Researcher: The target is a DUF5659 domain-containing protein from Geobacteraceae, and the binder is an antibody Fv.

The target sequence: MTRPPEFQTTDLDLAAAIMTGTGKQPGAFRQPGQPLVAFEFKDDEATRAIILSYASGDLCQNVKRFAACRAWLYRQAKGVR

The starting design: VH: QVQLVQSGAEVKKPGSSVKVSCKASGGTFSNYEISWVRQAPGQGLEYLGEVQLAYDYLNYNKKFKGRVTITADKSTSTAYMELSSLRSEDTAVYYCARDTFYEDKGVPYEEYWGQGTMVTVSS VL: DVVMTQSPLSLPVTLGQPASISCRSSQSLLLANGNTLLNWFQQRPGQSPRRLIYKVSNRDSGVPDRFSGSGSGTDFTLKISRVEAEDVGVYYCMQGSGDPETFGQGTKLEIK

The predicted pose of the binder on its target:
Amino acid sequence: MTRPPEFQTTDLDLAAAIMTGTGKQPGAFRQPGQPLVAFEFKDDEATRAIILSYASGDLCQNVKRFAACRAWLYRQAKGVR
Amino acid sequence: QVQLVQSGAEVKKPGSSVKVSCKASGGTFSNYEISWVRQAPGQGLEYLGEVQLAYDYLNYNKKFKGRVTITADKSTSTAYMELSSLRSEDTAVYYCARDTFYEDKGVPYEEYWGQGTMVTVSS
Amino acid sequence: DVVMTQSPLSLPVTLGQPASISCRSSQSLLLANGNTLLNWFQQRPGQSPRRLIYKVSNRDSGVPDRFSGSGSGTDFTLKISRVEAEDVGVYYCMQGSGDPETFGQGTKLEIK
């Protein structure tokens, strides 16, 4: 049985965009020796659509919701080992 | 050895602005969170805001929204806090602090504070 | 904002005796990832603050083991098992779980 595909990013803005657009909360983790906390989402169609729009510069989202998600993710990342 | 050195004391008139610098030595500047905290004479500690360059993250205490501007210069390892429209109740010692947001290999989770900058706002 | 309430605000202690400082938050500090960003700071007279405890119970490097932190949810405690002369100062709890970060009012520890 294969694990479901997962998408990981250390880009806080991208993670916030995925959370804003999908309503999903990522896992937050850091591998030993890595300097940044990574955010982990399921690599489904909704997540992929946001990633593509973000990369192309075409993504539009509610600014207040994005800012709230971004702040929330930042606080989840603090103190992660 | 990590050290945070702040700019010197300032005396300001109401309505003016002050910009306090905080120069960090040691470590990779962009990997750390720099926060700003103030302490009015005889009073407790109050958070102003923070910057974390690795995440391109900047946040302010909404109590000071519009009056506090925090910036950082990676090339000089210096953070700045500017407070505008000064009032007498802004008289305080202003501190910067550096916190290990996450660690490089083998580095302990540590925090360092600057020596503080006294800002006096006299009417 | 998350309100942090310390008690007592003034704590006279006999040298060599234990001390206990309480900190209560207006809402739970538990994050979705299981972390609780509750820190304790010491400010000696005339000095900058110094973190003693992070994430409830973890001592910072160089902090003596007579300092310990405990608690969960909304109720937290800093204990000093045997107060020494150099422990004089003001102690603050601080939460980083909510936005903005907020401090308690401080507890002034004095040797009587």
């Amino acid at each position: 049985m294969t694990r479901p595909p997962e998408f990981q990013t250390t880009d806080l803005d991208l993670a916030a965009a995925i959370m804003t657009g999908t309503g999903k909360q990522p896992g937050a983790f850091r591998q030993p020796g890595q300097p940044l906390v990574a955010f982990e989402f399921k690599d489904d169609e909704a997540t992929r659509a946001i990633i593509l729009s973000y990369a192309s510069g075409d993504l539009c989202q509610n600014v207040k919701r994005f800012a709230a998600c971004r702040a929330w993710l930042y606080r989840q990342a603090k103190g992660v080992r | 050895q990590v050290q945070l050195v702040q700019s010197g004391a300032e005396v300001k008139k109401p309505g003016s602005s002050v910009k306090v610098s905080c120069k960090a030595s040691g470590g990779t500047f962009s990997n750390y969170e720099i926060s700003w905290v103030r302490q009015a004479p005889g009073q407790g500690l109050e958070y102003l805001g923070e910057v974390q360059l690795a995440y391109d993250y900047l946040n302010y205490n909404k109590k000071f929204k519009g009056r506090v501007t925090i910036t950082a210069d990676k090339s000089t390892s210096t953070a700045y806090m500017e407070l505008s429209s000064l009032r007498s109740e802004d008289t305080a010692v202003y501190y910067c602090a550096r916190d290990t947001f996450y660690e490089d290999k083998g580095v302990p989770y540590e925090e360092y504070w600057g020596q503080g900058t006294m800002v006096t706002v006299s009417s | 904002d998350v309100v942090m309430t310390q008690s007592p605000l003034s704590l006279p202690v006999t040298l060599g005796q234990p001390a206990s400082i309480s900190c209560r938050s207006s809402q739970s500090l538990l994050l979705a990832n299981g972390n609780t960003l509750l820190n304790w700071f010491q400010q000696r007279p005339g000095q900058s603050p110094r973190r003693l405890i992070y994430k409830v119970s973890n001592r910072d490097s160089g902090v003596p083991d007579r300092f310990s932190g405990s608690g969960s949810g909304t109720d937290f405690t800093l204990k000093i098992s045997r107060v020494e002369a150099e422990d004089v100062g003001v102690y603050y709890c601080m939460q980083g779980s909510g936005d903005p970060e907020t401090f308690g009012q401080g507890t002034k520890l004095e040797i009587k």

Where is the site?

Modeller: Mainly on the target's C-terminal helix, around Tyr74, Arg75 and Lys78, and a loop around Pro35. Numbering is sequential along each chain, not by an antibody scheme. All structures and outcomes here are computed, not measured. Each round starts from the reference, the best design so far, and only improvements carry forward.

Researcher: Does light glycine 96 to alanine, in CDR-L3, make a weaker binder?

Modeller: Not weaker, just equivalent in prediction. The backbone hydrogen bond to target Arg75 gives way to glancing contact with Arg75 and Lys78, so that bond seems dispensable.

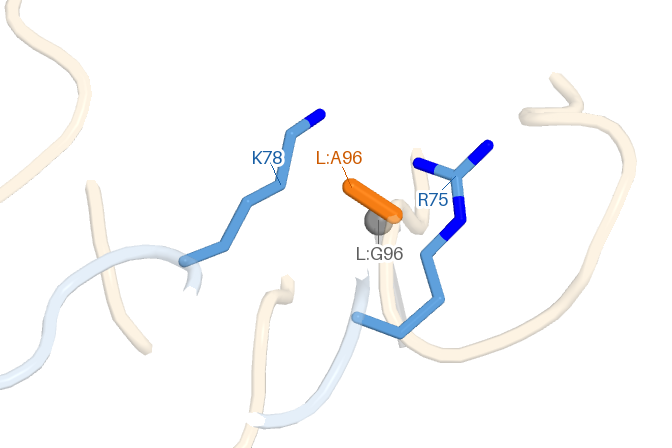
Light glycine 96 to alanine, with the old residue gray, the new orange, and target Arg75 and Lys78 blue. Throughout, dashed lines are the polar contacts of just the one model drawn; some don't hold up in repeat predictions, and the text doesn't count them.

Researcher: Does light tyrosine 54 to aspartate, in the framework, leave binding unchanged?

Modeller: Yes, predicted binding is unchanged. A hydrogen bond to target Arg81 becomes a salt bridge, and either polar partner apparently serves.

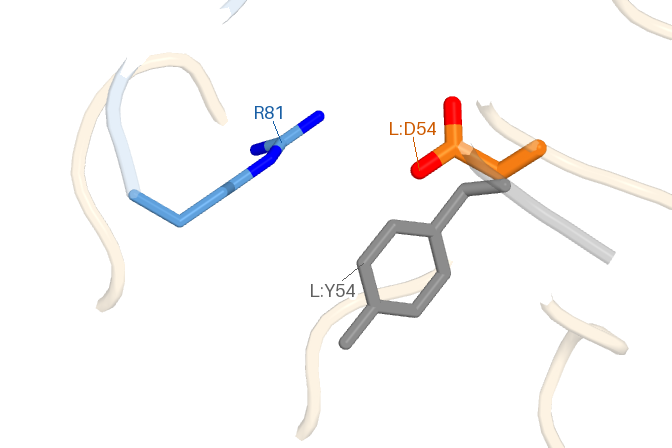
Light tyrosine 54 to aspartate, with target Arg81.

Researcher: Do heavy tyrosine 55 to phenylalanine, heavy tyrosine 57 to arginine and light aspartate 99 to proline strengthen binding?

Modeller: No, predicted binding weakens greatly, and no reliable pose emerges. In the reference, both CDR-H2 tyrosines rest against target Leu12 and Tyr74, heavy Tyr55 hydrogen-bonds to the target's Val37 backbone, and light Asp99 pairs with target Arg75. Losing any of these could matter.

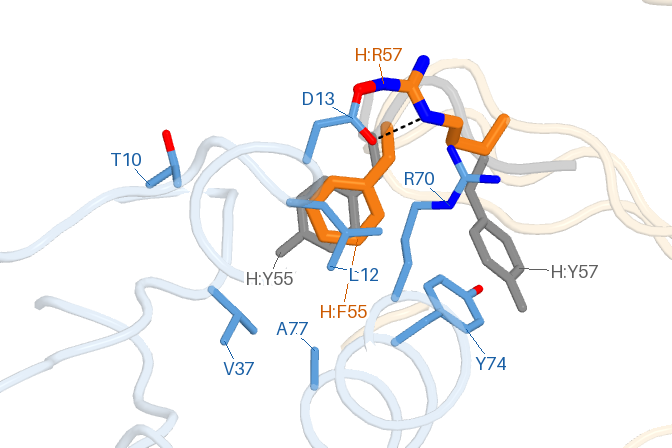
Heavy tyrosine 55 to phenylalanine and tyrosine 57 to arginine, with target Leu12, Val37, Arg70 and Tyr74.

Researcher: How would binding shift with light leucine 31 to tyrosine, leucine 37 to glutamate and glycine 96 to lysine?

Modeller: It is predicted to weaken. In CDR-L1, position 31 trades target Gln76 for Trp72, and position 37 stops packing against target Lys78. Light Lys96 puts a positive charge near that same lysine. Repulsion and lost packing are both plausible causes.

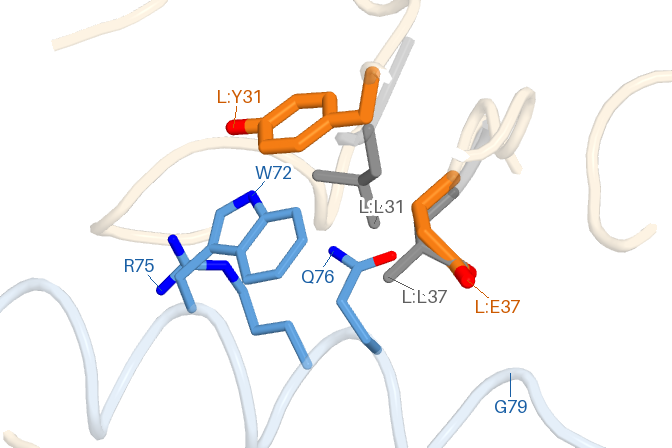
Light leucine 31 to tyrosine and leucine 37 to glutamate, with target Trp72, Gln76 and Gly79.

Researcher: Would heavy tyrosine 109 to asparagine with light glycine 96 to serine hurt the grip?

Modeller: No, modelled binding holds steady. Heavy 109, in CDR-H3, loses only faint contact with target Gly79 and Arg81. Serine, like alanine, gives up the backbone bond to target Arg75.

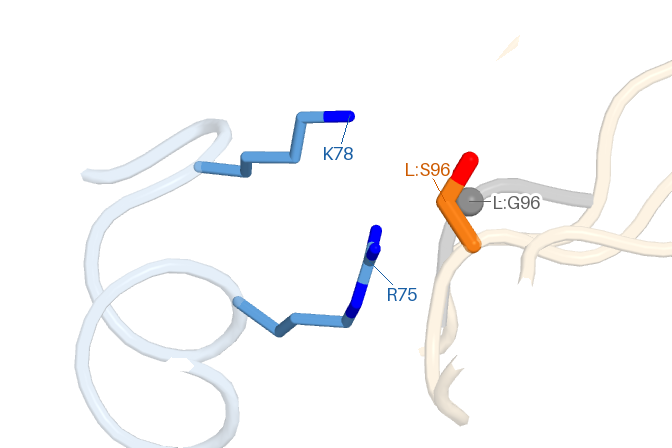
Light glycine 96 to serine, with target Arg75 and Lys78.

Researcher: I wonder whether heavy tyrosine 55 to glutamine with light aspartate 99 to tyrosine makes a weaker binder.

Modeller: Yes, a weaker one in prediction. Glutamine keeps target Leu36 but loses Leu12, Tyr74 and the Val37 bond. Light Tyr99 lies against target Arg75 without the salt bridge. Either substitution could be responsible.

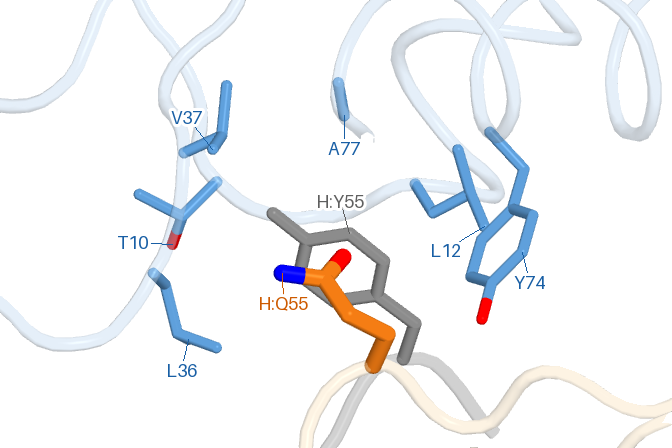
Heavy tyrosine 55 to glutamine, with target Leu12, Leu36, Val37 and Tyr74.

Researcher: Does heavy leucine 53 to proline leave binding as it is?

Modeller: Yes, as modelled. Neither residue makes lasting target contact, and CDR-H2 seems to tolerate proline's rigidity here.

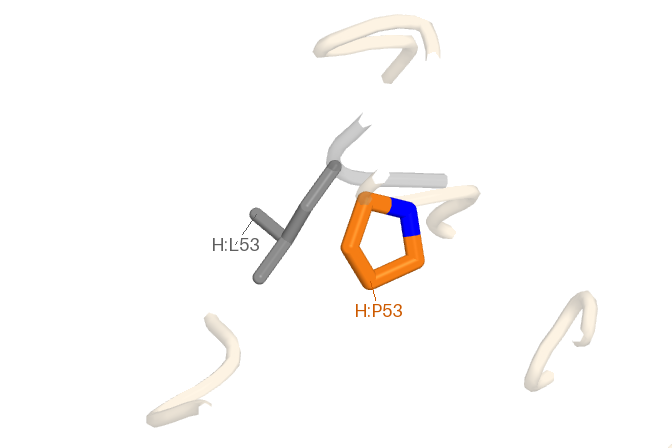
Heavy leucine 53 to proline.

Researcher: Does heavy aspartate 104 to methionine bind more strongly than the reference?

Modeller: No, predicted binding matches it. This CDR-H3 position goes from no stable contact to leaning on target Arg30, with no evident benefit.

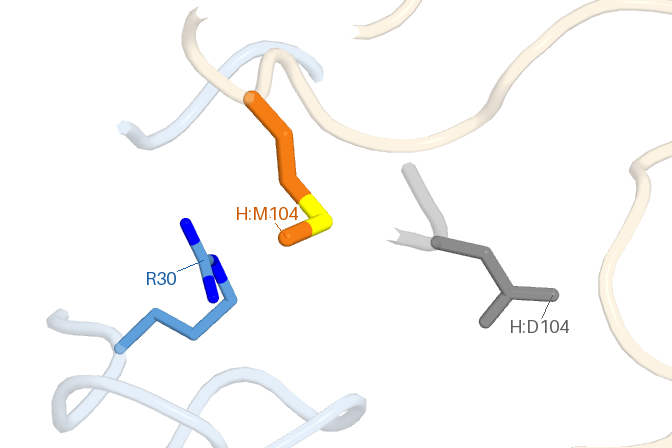
Heavy aspartate 104 to methionine, with target Arg30.

Researcher: How would binding respond to light alanine 32 to glutamine and glycine 98 to aspartate?

Modeller: No shift is expected. Glutamine stays against target Trp72 and reaches Gln25, but loses the backbone bond to Gln76, perhaps an even trade. Light 98 loses only a brush with target Arg75.

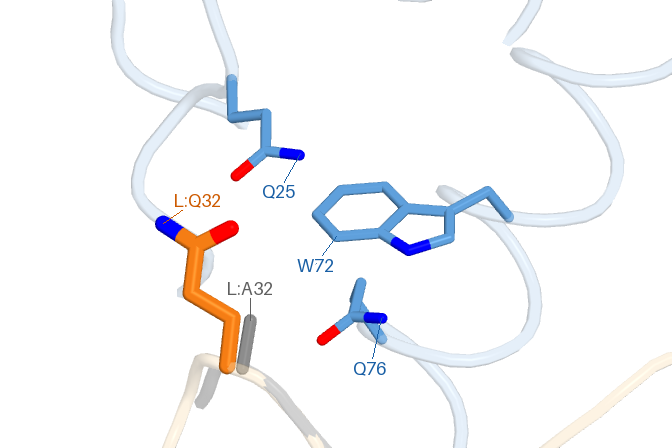
Light alanine 32 to glutamine, with target Gln25, Trp72 and Gln76.

Researcher: Would heavy tyrosine 57 to leucine and tyrosine 109 to leucine loosen the hold?

Modeller: No, it is predicted to stay level. Heavy Leu57 keeps target Tyr74 while losing Leu12, Arg70 and Ala71, and heavy Leu109 settles against target Arg81. A ring at heavy 57 looks optional, at least in this pairing.

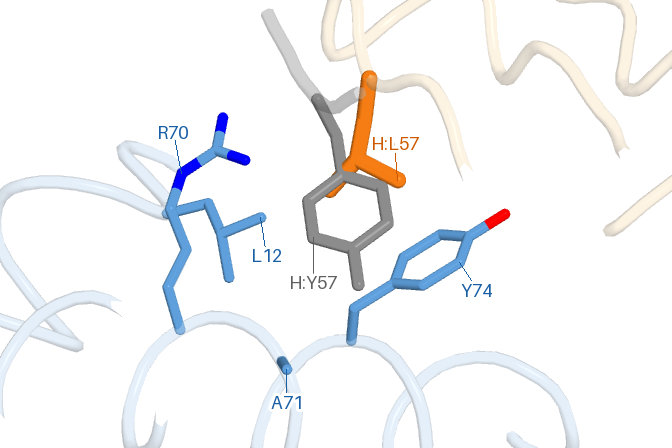
Heavy tyrosine 57 to leucine, with target Leu12, Arg70, Ala71 and Tyr74.

Researcher: Is the binder weaker with heavy glutamine 52 to asparagine, heavy tyrosine 102 to threonine and light leucine 37 to isoleucine?

Modeller: Not weaker; it is predicted to be stronger, and becomes the reference. Heavy Asn52 still meets target Tyr74, whose hydrogen bond passes from heavy Glu33 to heavy Glu50. Heavy Thr102, in CDR-H3, keeps target Pro35 but drops Arg30, while light Ile37 covers target Gly79 as well as Lys78. The helix may fit more snugly, but this round isolates no substitution.

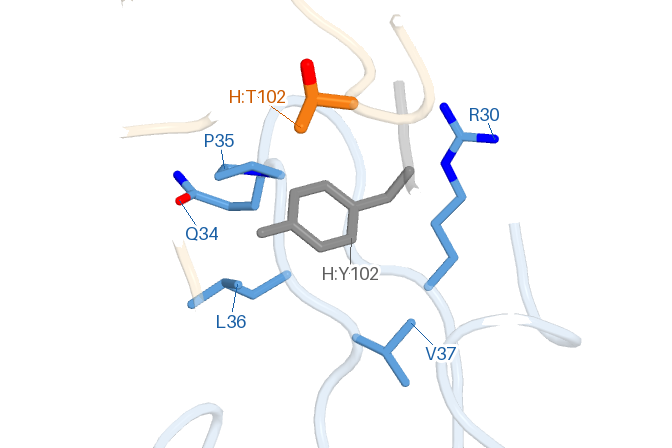
Heavy tyrosine 102 to threonine, with target Arg30 and Pro35.

Researcher: Do heavy glutamate 50 to methionine, light leucine 31 to threonine and light alanine 32 to tyrosine leave binding unchanged?

Modeller: Yes, the prediction is unchanged. Methionine still touches target Tyr74 but forfeits the hydrogen bond to it and the Lys78 salt bridge. Light Thr31 stays peripheral, while light Tyr32 adds target Gln25 and a backbone bond to Gln76, possibly compensating.

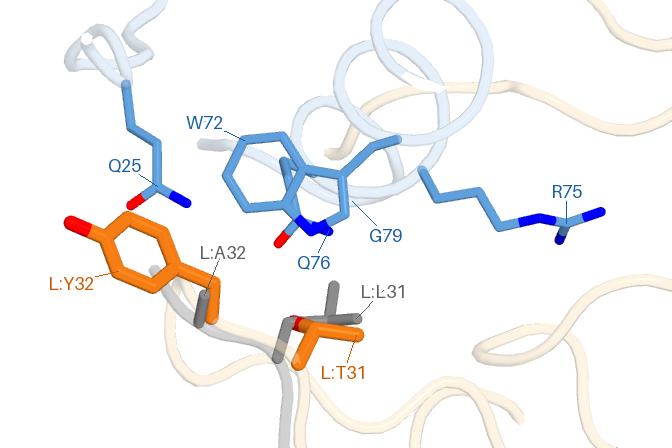
Light alanine 32 to tyrosine and leucine 31 to threonine, with target Gln25, Trp72 and Gln76.

Researcher: Do heavy alanine 54 to glycine and threonine 102 to aspartate bring stronger binding?

Modeller: Yes, stronger binding is predicted, and both carry forward. Heavy 54 still only grazes target Leu36, and heavy 102 leaves target Pro35, so contacts don't explain the gain. Added CDR-H2 flexibility or attraction to a basic site might contribute.

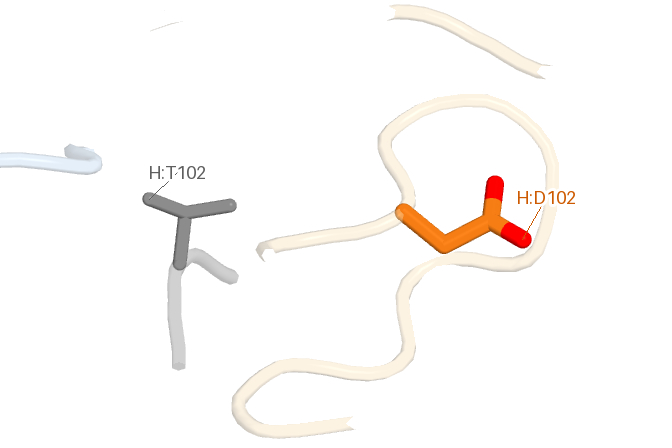
Heavy threonine 102 to aspartate.

Researcher: How would binding move with heavy serine 30 to threonine and tyrosine 55 to lysine?

Modeller: It is predicted to weaken sharply, and the pose shifts. Lysine keeps target Tyr74 and gains a backbone bond to Arg70, but loses Leu12, Leu36, Ala77 and the Val37 bond. A charge probably suits that largely nonpolar patch poorly, though heavy 30, in CDR-H1, also loses slight contact with target Pro35.

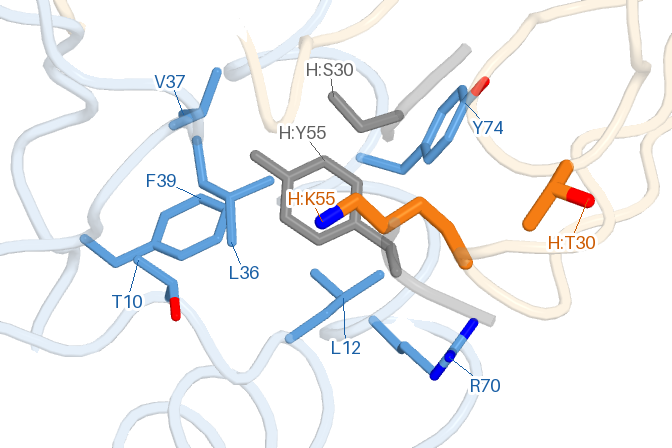
Heavy tyrosine 55 to lysine and serine 30 to threonine, with target Leu12, Leu36, Val37 and Tyr74.

Researcher: Would heavy leucine 58 to threonine hurt the grip?

Modeller: No, modelled binding improves, making this the reference. Neither residue steadily touches the target, so the effect is presumably indirect, through CDR-H2. Heavy Tyr55 now reaches target Phe39, although other contacts go, including heavy Tyr57 against target Ala71.

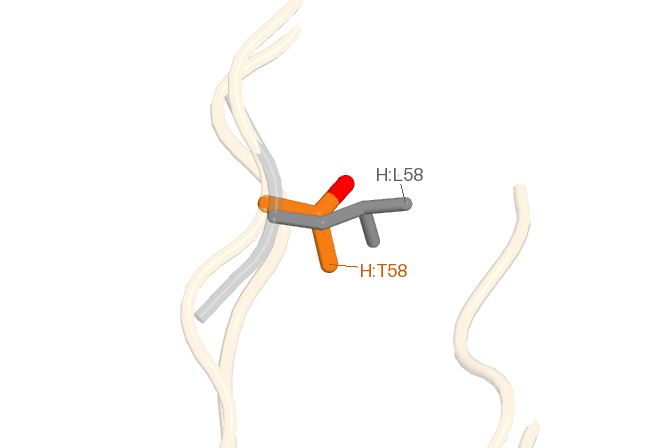
Heavy leucine 58 to threonine.

Researcher: Do heavy asparagine 52 to aspartate and light glycine 98 to leucine make a weaker binder?

Modeller: Not weaker, just equivalent as computed. Aspartate adds a hydrogen bond to target Tyr74 and a salt bridge to Arg81, but heavy Asp99 loses its bridge to that arginine, perhaps cancelling the benefit. Light 98 still only skims target Arg75.

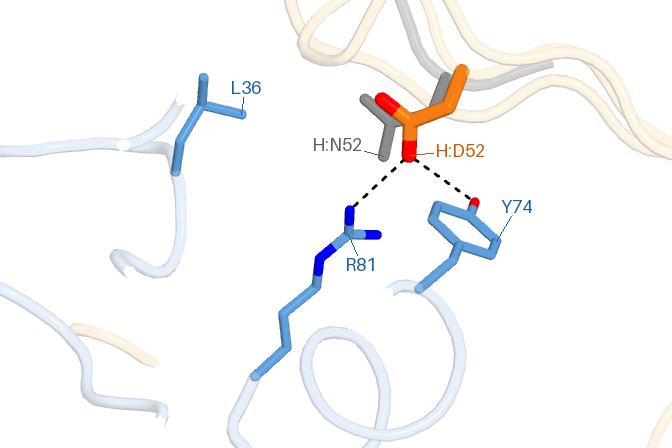
Heavy asparagine 52 to aspartate, with target Leu36, Tyr74 and Arg81.

Researcher: Which design is best overall?

Modeller: The one carrying heavy Asn52, Gly54, Thr58 and Asp102 with light Ile37, predicted to bind far better than the start.

Its sequence: VH: QVQLVQSGAEVKKPGSSVKVSCKASGGTFSNYEISWVRQAPGQGLEYLGEVNLGYDYTNYNKKFKGRVTITADKSTSTAYMELSSLRSEDTAVYYCARDTFDEDKGVPYEEYWGQGTMVTVSS VL: DVVMTQSPLSLPVTLGQPASISCRSSQSLLLANGNTILNWFQQRPGQSPRRLIYKVSNRDSGVPDRFSGSGSGTDFTLKISRVEAEDVGVYYCMQGSGDPETFGQGTKLEIK

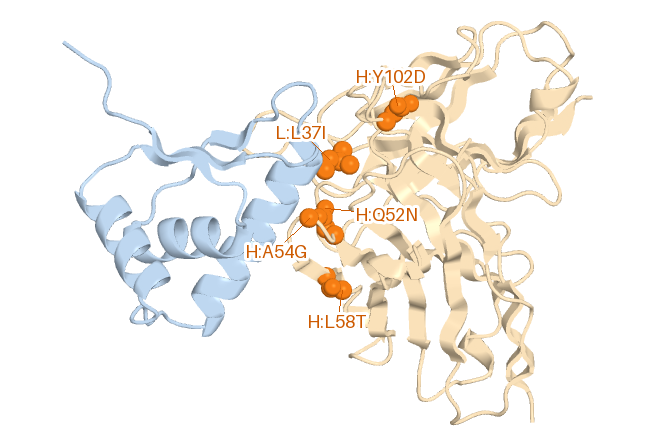
The final complex, target pale blue and binder pale orange, with side chains that differ from the start as orange spheres.

Researcher: What does this target want from a binder?

Modeller: The predictions favor tyrosine at heavy 55, nestled among target Leu12, Leu36, Phe39, Tyr74 and Ala77 and hydrogen-bonded to the Val37 backbone. Every round replacing it fares worse, though none changes it alone. Beside it, heavy 57 can cover target Tyr74 with tyrosine or leucine, and threonine beats leucine at heavy 58. Smaller residues at heavy 52, 54 and 102 are favored, but only as parts of combinations.

Acidic side chains meet the target's positive charges: heavy Glu33 and Glu50 at Lys78, light Asp99 and Glu101 at Arg75, and heavy Asp99 at Arg81. A new salt bridge need not help, however. Keep light 37 nonpolar against target Lys78, and be wary of putting positive charge near that lysine or into the patch around target Leu12.